Reshaping a minibinder against holo-[acyl-carrier-protein] synthase

The surface this binder covers is mostly a face of beta strands, with hydrophobic, small polar and charged side chains, and a loop at its edge. It belongs to holo-[acyl-carrier-protein] synthase from an unclassified member of Candidatus Melainabacteria. The binder, 93 residues long, lays two helices across it.

Target sequence, possibly one domain of the protein: MIENFFIGTDIECIKRFETIKPDDKFSEKVYTNIELEYCFKKQYPAQHLAVRFAAKEAIIKALSASGVLQVNYTDIEIRNDKNNIPTAKVNTNIMKSYKIKISLSHCEDKAIAFVLLEKVE

Starting binder: GYSLKMSKKDAEKILKGLEKLALEMFQANKNDDKAIDGILDFMPKLHLKLAIALDSEGDEIEFEIDMSDEMMKKLKKVLKKNGIKVNAKPIHH

A model of the two together, with the target as the first chain:
């Protein structure tokens, strides 16, 4: 039986994101406009920025494990669904062959993402 | 939930092998969407709790984690298969 599951994880220090501004070159490279709008409306943007970066890193790792390379950070968009549960959209045609689920968590100083990628026929 | 107690050595084994342990759990439950979602929910929480607890003093760690009885059974099964023994005690019902 062919393995169809791929895993990615990433943990980030929230403090690294405390100085990030929405118009920084880092922000333009990493986040979509929807993500920046969401994060900077929050009282404490750093944790929301950190966990989304962790999610993108984890997604890139899971895709790489499945053989998919060269995915840009801005091809990945993290949103919350109607139940405030984080979801990921990856803007590539290859995602028609995949299901993606993400799980995000944080504590005071760290943010973490866990990604399950399932290749479907 | 549960209170988990283990040596730092065993905690490091879990953390180093977290993706392998998770993959084993997903494969064993691949046709059970509820189990898949449960594993997905607790794995980042476990990772954070382990990372924080390993930064503490001493040779043992202890932490609480919100996990169902069914999911704890699944976690214990995969840990035992990998030679890791964890003391898990239920907390409130």
């Amino acid at each position: 039986m062919i393995e169809n599951f791929f895993i990615g994880t990433d943990i980030e220090c929230i403090k690294r994101f405390e100085t990030i501004k929405p118009d920084d070159k880092f922000s333009e490279k990493v986040y979509t406009n929807i993500e920046l709008e969401y994060c900077f409306k929050k009282q404490y943007p750093a944790q929301h920025l950190a966990v989304r970066f962790a999610a993108k890193e984890a997604i890139i790792k899971a895709l790489s494990a499945s053989g998919v390379l060269q995915v840009n950070y801005t091809d990945i968009e993290i949103r919350n669904d109607k139940n405030n549960i984080p979801t990921a959209k990856v803007n590539t045609n290859i995602m028609k062959s995949y299901k993606i689920k993400i799980s995000l968590s944080h504590c005071e100083d760290k943010a973490i993402a866990f990604v399950l990628l399932e290749k479907v026929e | 939930g549960y209170s988990l107690k283990m040596s730092k050595k065993d905690a490091e084994k879990i953390l180093k092998g977290l993706e392998k342990l998770a993959l084993e759990m997903f494969q064993a439950n691949k046709n059970d969407d509820k189990a898949i979602d449960g594993i997905l929910d607790f794995m980042p929480k476990l990772h954070l709790k382990l990372a924080i607890a390993l930064d503490s003093e001493g040779d043992e760690i202890e932490f609480e984690i919100d996990m169902s009885d069914e999911m704890m059974k699944k976690l214990k099964k995969v840990l035992k298969k990998n030679g890791i023994k964890v003391n898990a005690k239920p907390i409130h019902h």

The structures are computed, and every effect on binding comes from a calculation on the interface, not from an experiment. Each mutant is made from the best design so far and compared with it. Substitutions are always in the binder.

1. Q: Lys45, in the second helix, only grazes target Ser105. What does Lys45 to Leu do?
A: The modelled interaction gets weaker, so Lys45 stays. Leucine finds no steady partner, and binder Pro44 loses target Ser103. The substitution may disturb its neighbour while offering nothing in return.

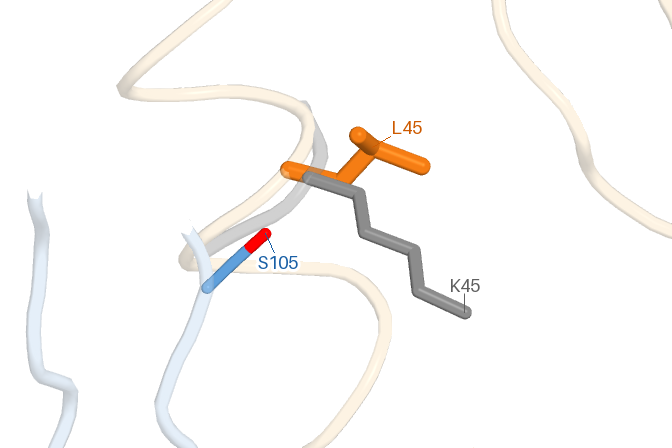
Lys45 to Leu near target Ser105, with the old side chain gray, the new one orange and target residues blue. Throughout, dashed lines are the polar contacts of just the one model drawn; the discussion ignores those that don't recur across predictions.

2. Q: First-helix Glu19 rests on target Ile7 and Thr9. In the second helix, Leu40 touches target Lys101, Phe114 and Leu116 and makes a backbone hydrogen bond to Ser103, while Leu48 meets target Ile11, Ser105, His106 and Ile112. What follows from Glu19 to Arg, Leu40 to Phe and Leu48 to Ala?
A: The modelled interaction gets much weaker, and the mutant, which cannot be placed reliably, is dropped. Reversed charge, added bulk or lost packing could each be responsible.

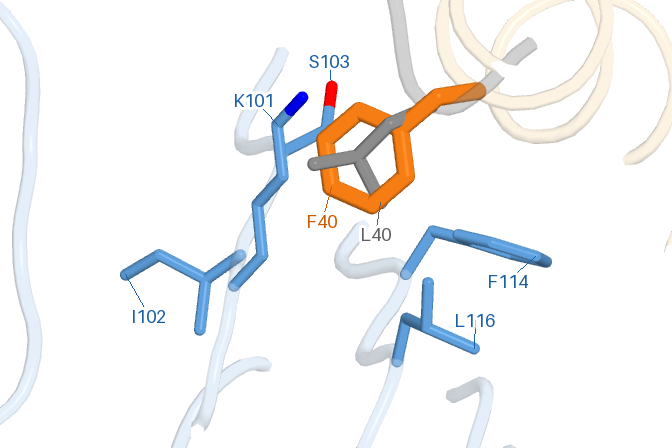
Leu40 to Phe beside target Lys101, Ser103, Phe114 and Leu116.

3. Q: Pro44, midway along the second helix, lies against target Ser103 and Phe114. How does Pro44 to Phe fare?
A: A far weaker modelled interaction results, with no trustworthy binding position, and Pro44 stays. The helix probably runs too close to the strands here to admit a ring this large.

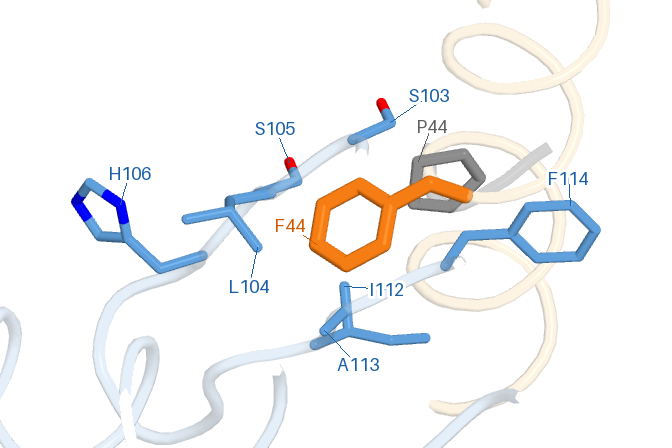
Pro44 to Phe, overlaid on the earlier design's pose, near target Ser103, Ser105, Ile112 and Phe114.

4. Q: First-helix Leu18 has no steady target contact, while Leu40 sits among target Lys101, Ser103, Phe114 and Leu116. What about Leu18 to Ile with Leu40 to Val?
A: The modelled interaction gets stronger, and both are carried forward. Ile18 remains off the target. Val40 keeps target Lys101 and Leu116 but gives up Phe114 and the hydrogen bond. A shorter side chain may seat the helix better, though the contacts do not explain the gain or apportion it.

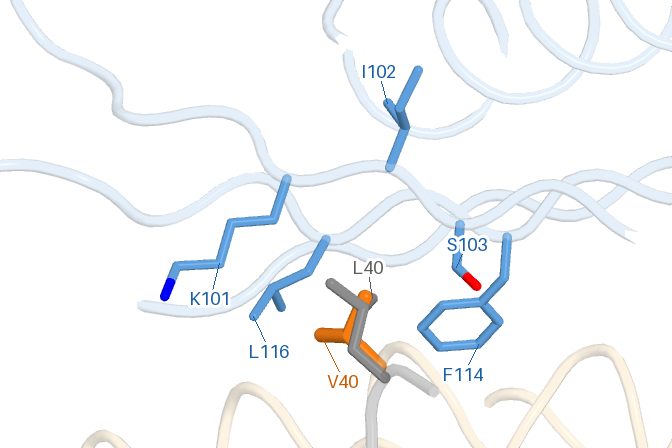
Leu40 to Val beside target Lys101, Ser103, Phe114 and Leu116.

5. Q: Pro44 now touches target Ser103, Ile112 and Phe114. What happens with Pro44 to Ser?
A: The modelled interaction gets much stronger, and Ser44 is kept. It hydrogen-bonds to target Ser103 and Ser105. Binder Asp41 also bonds to target Ser103, Val40 reaches target Ile102, and Ala51 reaches target Lys110. A small hydroxyl-bearing side chain plausibly suits these serines, and removing proline may relax the helix.

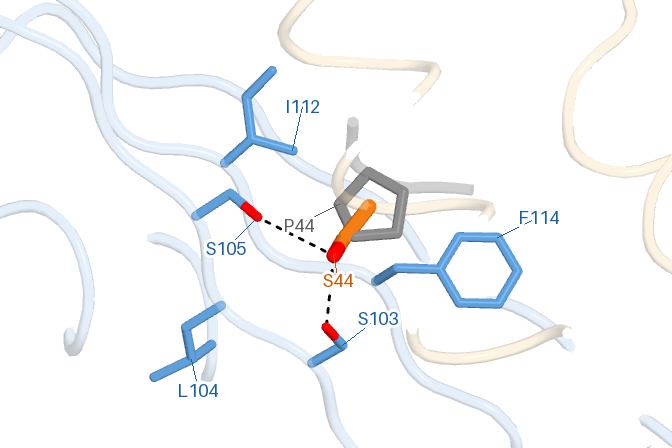
Pro44 to Ser facing target Ser103, Ser105, Ile112 and Phe114.

6. Q: First-helix Leu23 lies on target Phe5 and Ile7. In the second helix, Asp37 forms a salt bridge with target Lys101, and Ala51 touches target Lys110. What comes of Leu23 to Phe, Asp37 to Gln and Ala51 to Asp?
A: This mutant weakens the modelled interaction and is set aside. Phe23 keeps the same partners, Gln37 trades the salt bridge for a hydrogen bond to target Ile102's backbone, and Asp51 pairs with target Lys110 and touches Ile11. Binder Ala22 and Phe26 both leave target Phe114. The lost packing and charge pair may outweigh the additions.

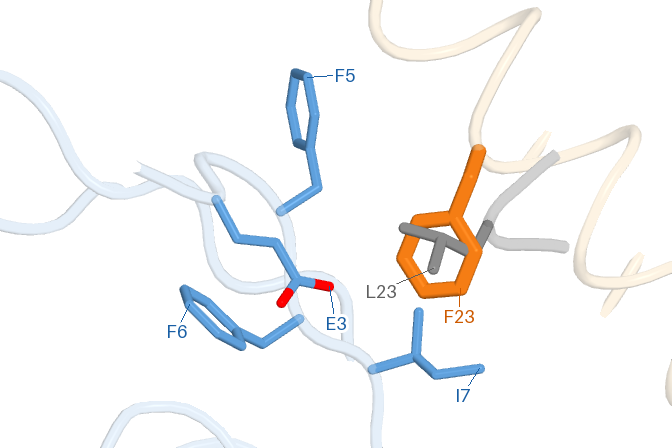
Leu23 to Phe near target Phe5 and Ile7.

7. Q: Along the second helix, Val40 touches target Lys101, Ile102 and Leu116, Asp41 hydrogen-bonds to target Ser103, and Met43 rests on target Phe114. What do Val40 to Ser, Asp41 to Phe and Met43 to Asn do together?
A: They make the modelled interaction much weaker, leave the binder's placement uncertain, and are discarded. Polar groups replace hydrophobic packing while a ring replaces a hydrogen-bonding group, and any of these could be costly.

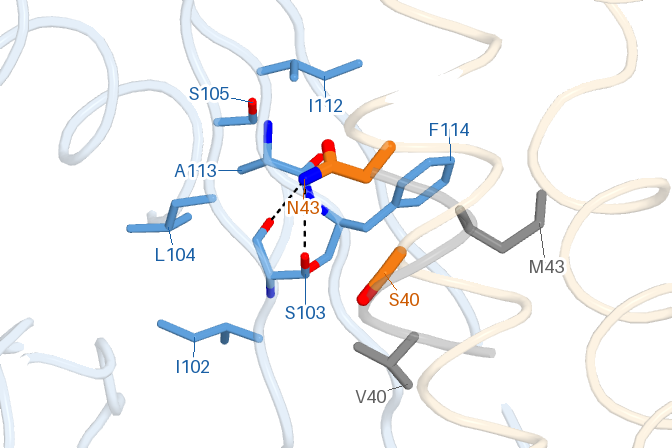
Met43 to Asn and Val40 to Ser near target Ile102, Ser103 and Phe114.

8. Q: Ile36, early in the second helix, leans on target Lys101. What is the effect of Ile36 to Trp?
A: The modelled interaction weakens sharply, so Ile36 remains. No dependable complex emerges, which leaves crowding by the large indole ring as only a guess.

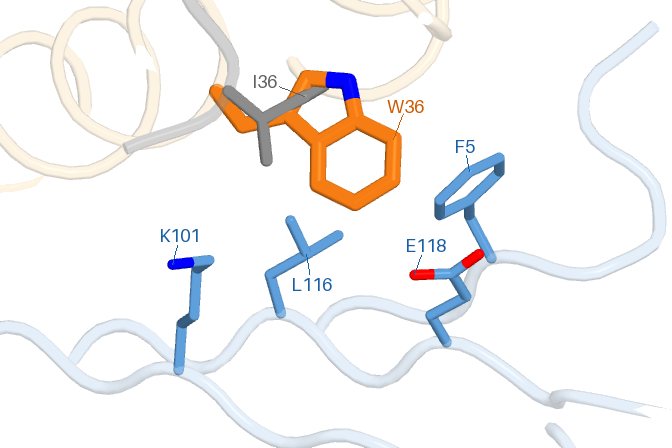
Ile36 to Trp near target Phe5, Lys101, Leu116 and Glu118.

9. Q: First-helix Phe26 covers target Phe5, Ile7, Phe114 and Leu116. In the second helix, His47 touches target Ile112, and Asp55 pairs with target Lys110 near the like-charged Asp109. What about Phe26 to Val, His47 to Met and Asp55 to Glu?
A: Together they strengthen the modelled interaction, and all are carried forward. Val26 retains target Phe5 and Leu116, Glu55 keeps the same charged neighbours, and Met47 spreads over target Thr9, Ile11, Ile112 and Phe114. Binder Leu15 gains target Ile11 and Glu19 bonds to target Thr9's backbone, although Asp41 loses its hydrogen bond. Flexible methionine plausibly suits this largely hydrophobic patch, but its share is not isolated.

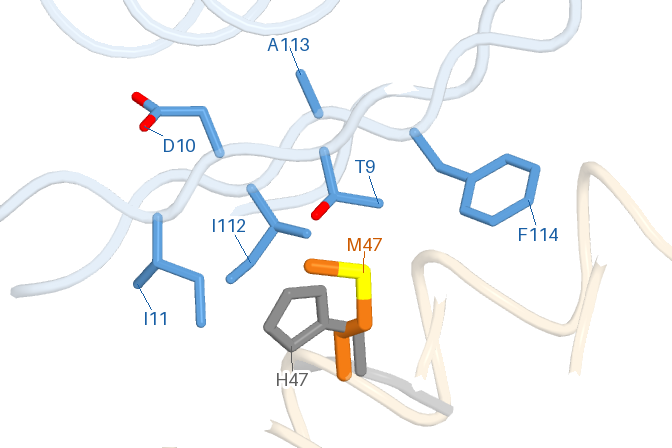
His47 to Met beside target Thr9, Ile11, Ile112 and Phe114.

10. Q: In the second helix, Lys34 has no steady partner, Ser44 bonds to target Ser103 and Ser105, and Ile52 touches target Cys107 and Lys110. Where do Lys34 to Glu, Ser44 to Pro and Ile52 to Asn lead?
A: The modelled interaction is about the same, and the best design so far stands. Glu34 stays off the target, Pro44 rests on target Ser103 and Phe114, and Asn52 hydrogen-bonds to target Lys110, which binder Leu48 now touches too. These contacts may offset the loss of serine's bonds, or serine may matter less in this background.

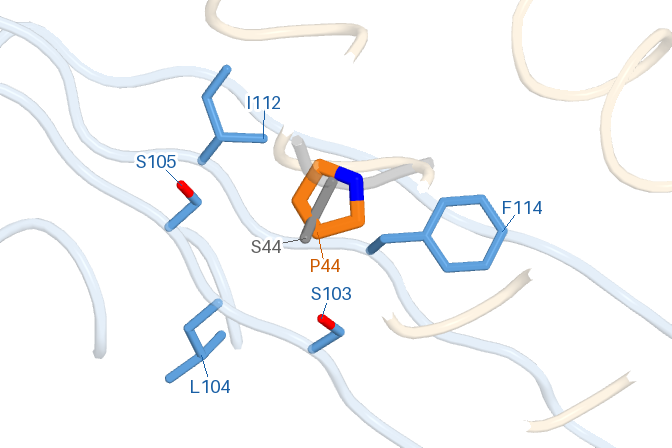
Ser44 to Pro facing target Ser103, Ser105 and Phe114.

11. Q: In the present design, Ile36 touches target Phe5 as well as Lys101. How does Ile36 to Trp fare here?
A: Again the modelled interaction gets much weaker, and isoleucine stays. Trp36 keeps both partners and adds target Glu118, but binder Leu15, Glu19 and Lys30 lose target Ile11, Gly8 and Phe5 respectively. Its bulk may shift the first helix.

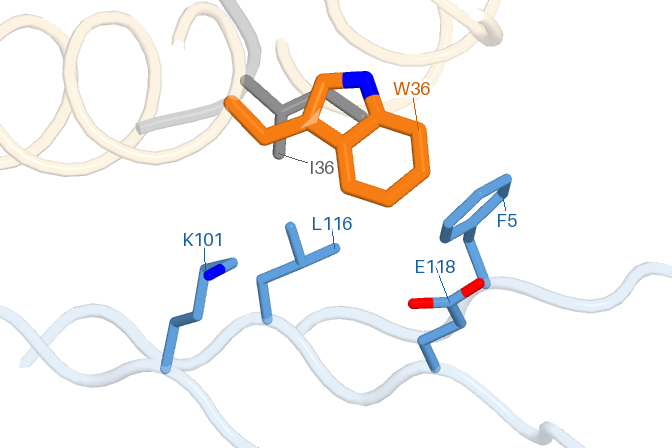
Ile36 to Trp among target Phe5, Lys101, Leu116 and Glu118.

12. Q: Asp37 forms a salt bridge with target Lys101. What does Asp37 to Tyr bring?
A: It brings a much weaker modelled interaction and is not kept. Tyr37 lies against target Lys101 and Leu116. Binder Asp41 takes up a salt bridge to that lysine, but binder Asp33 and Ile36 lose hold of it. As with glutamine earlier, removing the negative charge probably hurts, and the ring may also displace its neighbours.

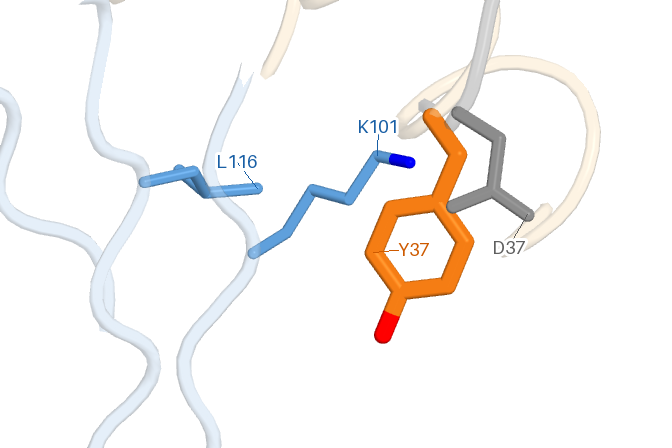
Asp37 to Tyr beside target Lys101 and Leu116.

13. Q: First-helix Gln27 now only brushes target Phe5. What happens with Gln27 to Asn?
A: The modelled interaction hardly changes, and Gln27 is retained. The shorter amide makes the same glancing contact, suggesting that little depends on this position.

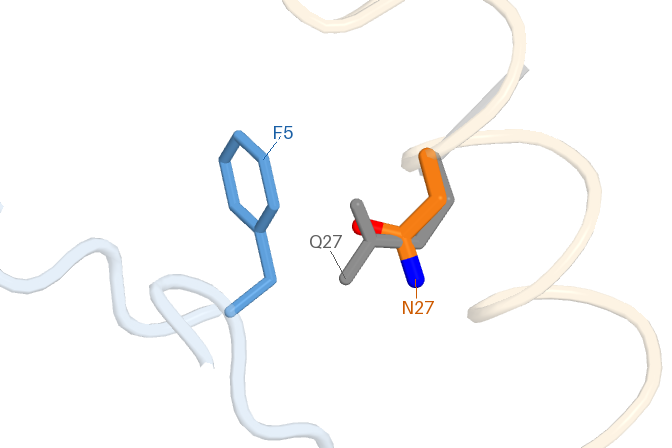
Gln27 to Asn near target Phe5.

14. Q: Leu21, in the first helix, makes no steady target contact. What does Leu21 to Val do?
A: It leaves the modelled interaction essentially unchanged and is not adopted. Valine also stays clear of the target, which probably explains the tolerance. Binder Glu19 loses target Gly8 without evident cost.

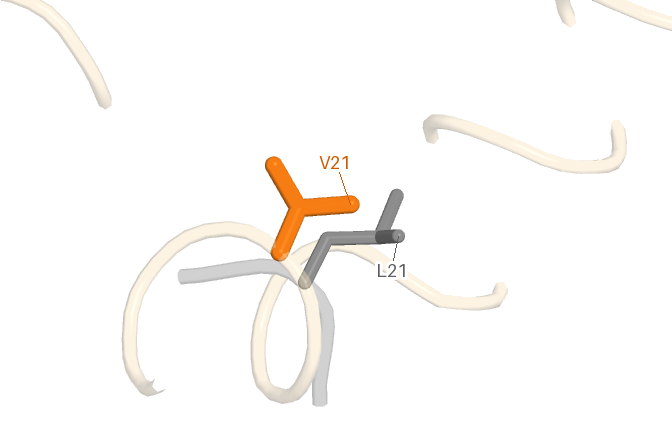
Leu21 to Val, with no target residue close enough to draw.

15. Q: Asp33, early in the second helix, pairs with target Lys101 and lies near the like-charged Glu118. What about Asp33 to Glu?
A: No real change appears in the modelled interaction, so Asp33 stays. Glutamate keeps both the attraction and the potential repulsion, and the extra length seems to matter little.

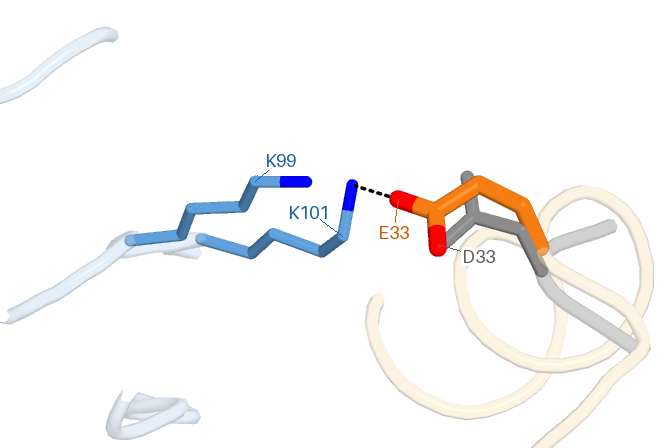
Asp33 to Glu near target Lys99 and Lys101.

16. Q: Ser44 bonds to target Ser103 and Ser105, Met47 covers target Thr9, Ile11, Ile112 and Phe114, and Ile52 meets target Cys107 and Lys110. What follows from Ser44 to His, Met47 to His and Ile52 to Ala?
A: The modelled interaction gets far weaker, and none is kept. His44 bonds to target Ser105 and presses on the surrounding strands, His47 holds only target Thr9 and Ile112, and Ala52 loses steady contact. Crowding at 44 would fit the phenylalanine result, but the packing lost at 47 and 52 could matter as much.

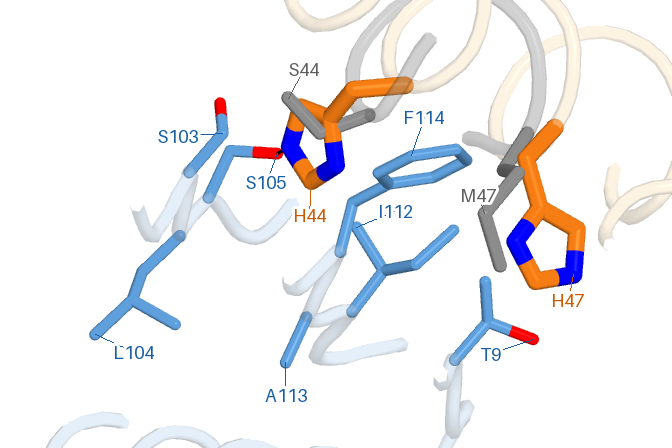
Ser44 to His and Met47 to His near target Thr9, Ser103, Ser105, Ile112 and Phe114.

17. Q: Asp41 now just skims target Ser103, Ser44 bonds to target Ser103 and Ser105, and Ile52 touches target Cys107 and Lys110. How do Asp41 to Glu, Ser44 to Pro and Ile52 to Asn fare?
A: The modelled interaction holds about level, and the best design so far stays. Glu41 remains marginal, Pro44 returns to target Ser103 and Phe114, and Asn52 bonds to target Lys110. This echoes mutant 10, but asparagine is never tested alone, so compensation remains an inference.

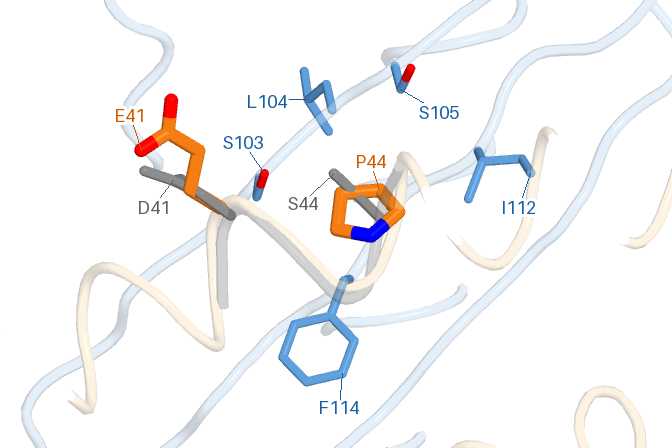
Ser44 to Pro and Asp41 to Glu near target Ser103, Ser105 and Phe114.

18. Q: Gln27 makes only passing contact with target Phe5. What is the effect of Gln27 to Val?
A: There is little difference in the modelled interaction, and glutamine stays. Val27 touches target Glu3 instead. With amide and hydrophobic side chains both tolerated, the position appears peripheral.

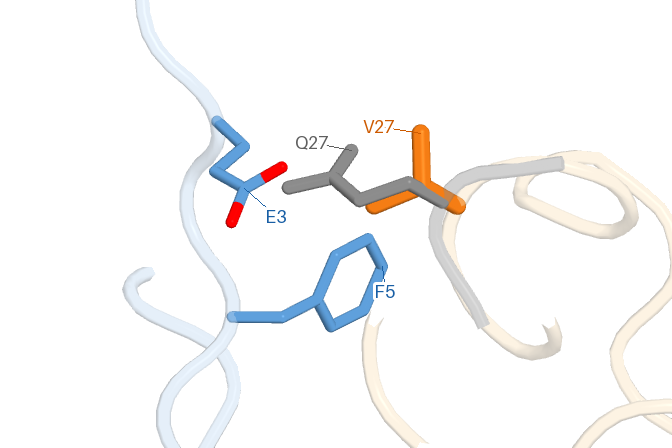
Gln27 to Val near target Glu3 and Phe5.

The best design overall is mutant 9, which carries Leu18 to Ile, Phe26 to Val, Leu40 to Val, Pro44 to Ser, His47 to Met and Asp55 to Glu. Its modelled interaction is much stronger than that of the starting design, and its interface is predicted with confidence.

Final binder: GYSLKMSKKDAEKILKGIEKLALEMVQANKNDDKAIDGIVDFMSKLMLKLAIALESEGDEIEFEIDMSDEMMKKLKKVLKKNGIKVNAKPIHH

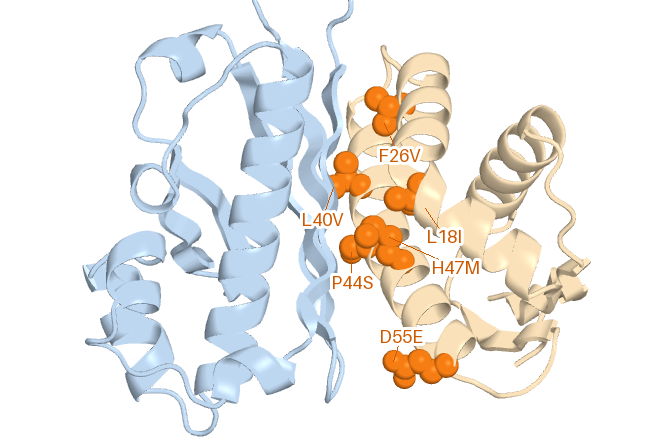
The whole final complex, with the target pale blue, the binder pale orange and the side chains that differ from the start as orange spheres.

What does this target want? The predictions favor moderately sized hydrophobic side chains across its strands. Binder Leu23, Val26, Ile36, Val40 and Met43 cover target Phe5, Ile7, Phe114 and Leu116, while Leu15, Met47 and Leu48 cover target Ile11 and Ile112. Binder Glu19 adds hydrogen bonds to target Thr9. Several of these residues changed only in groups, or never, so their individual worth is uncertain.

Opposite target Ser103 and Ser105, the predictions favor a small residue at binder position 44. Serine gives the clearest single gain, although proline does about as well in later mutants that also carry Asn52. They also favor acidic partners for the target's lysines: Asp37 and either Asp or Glu at 33 for Lys101, and an acid at 55 for Lys110.

The substitutions to avoid, by these predictions, are large rings at 36, 37 and 44, and leucine at 45. Positions 21 and 27 tolerate the changes tried but offer no computed gain.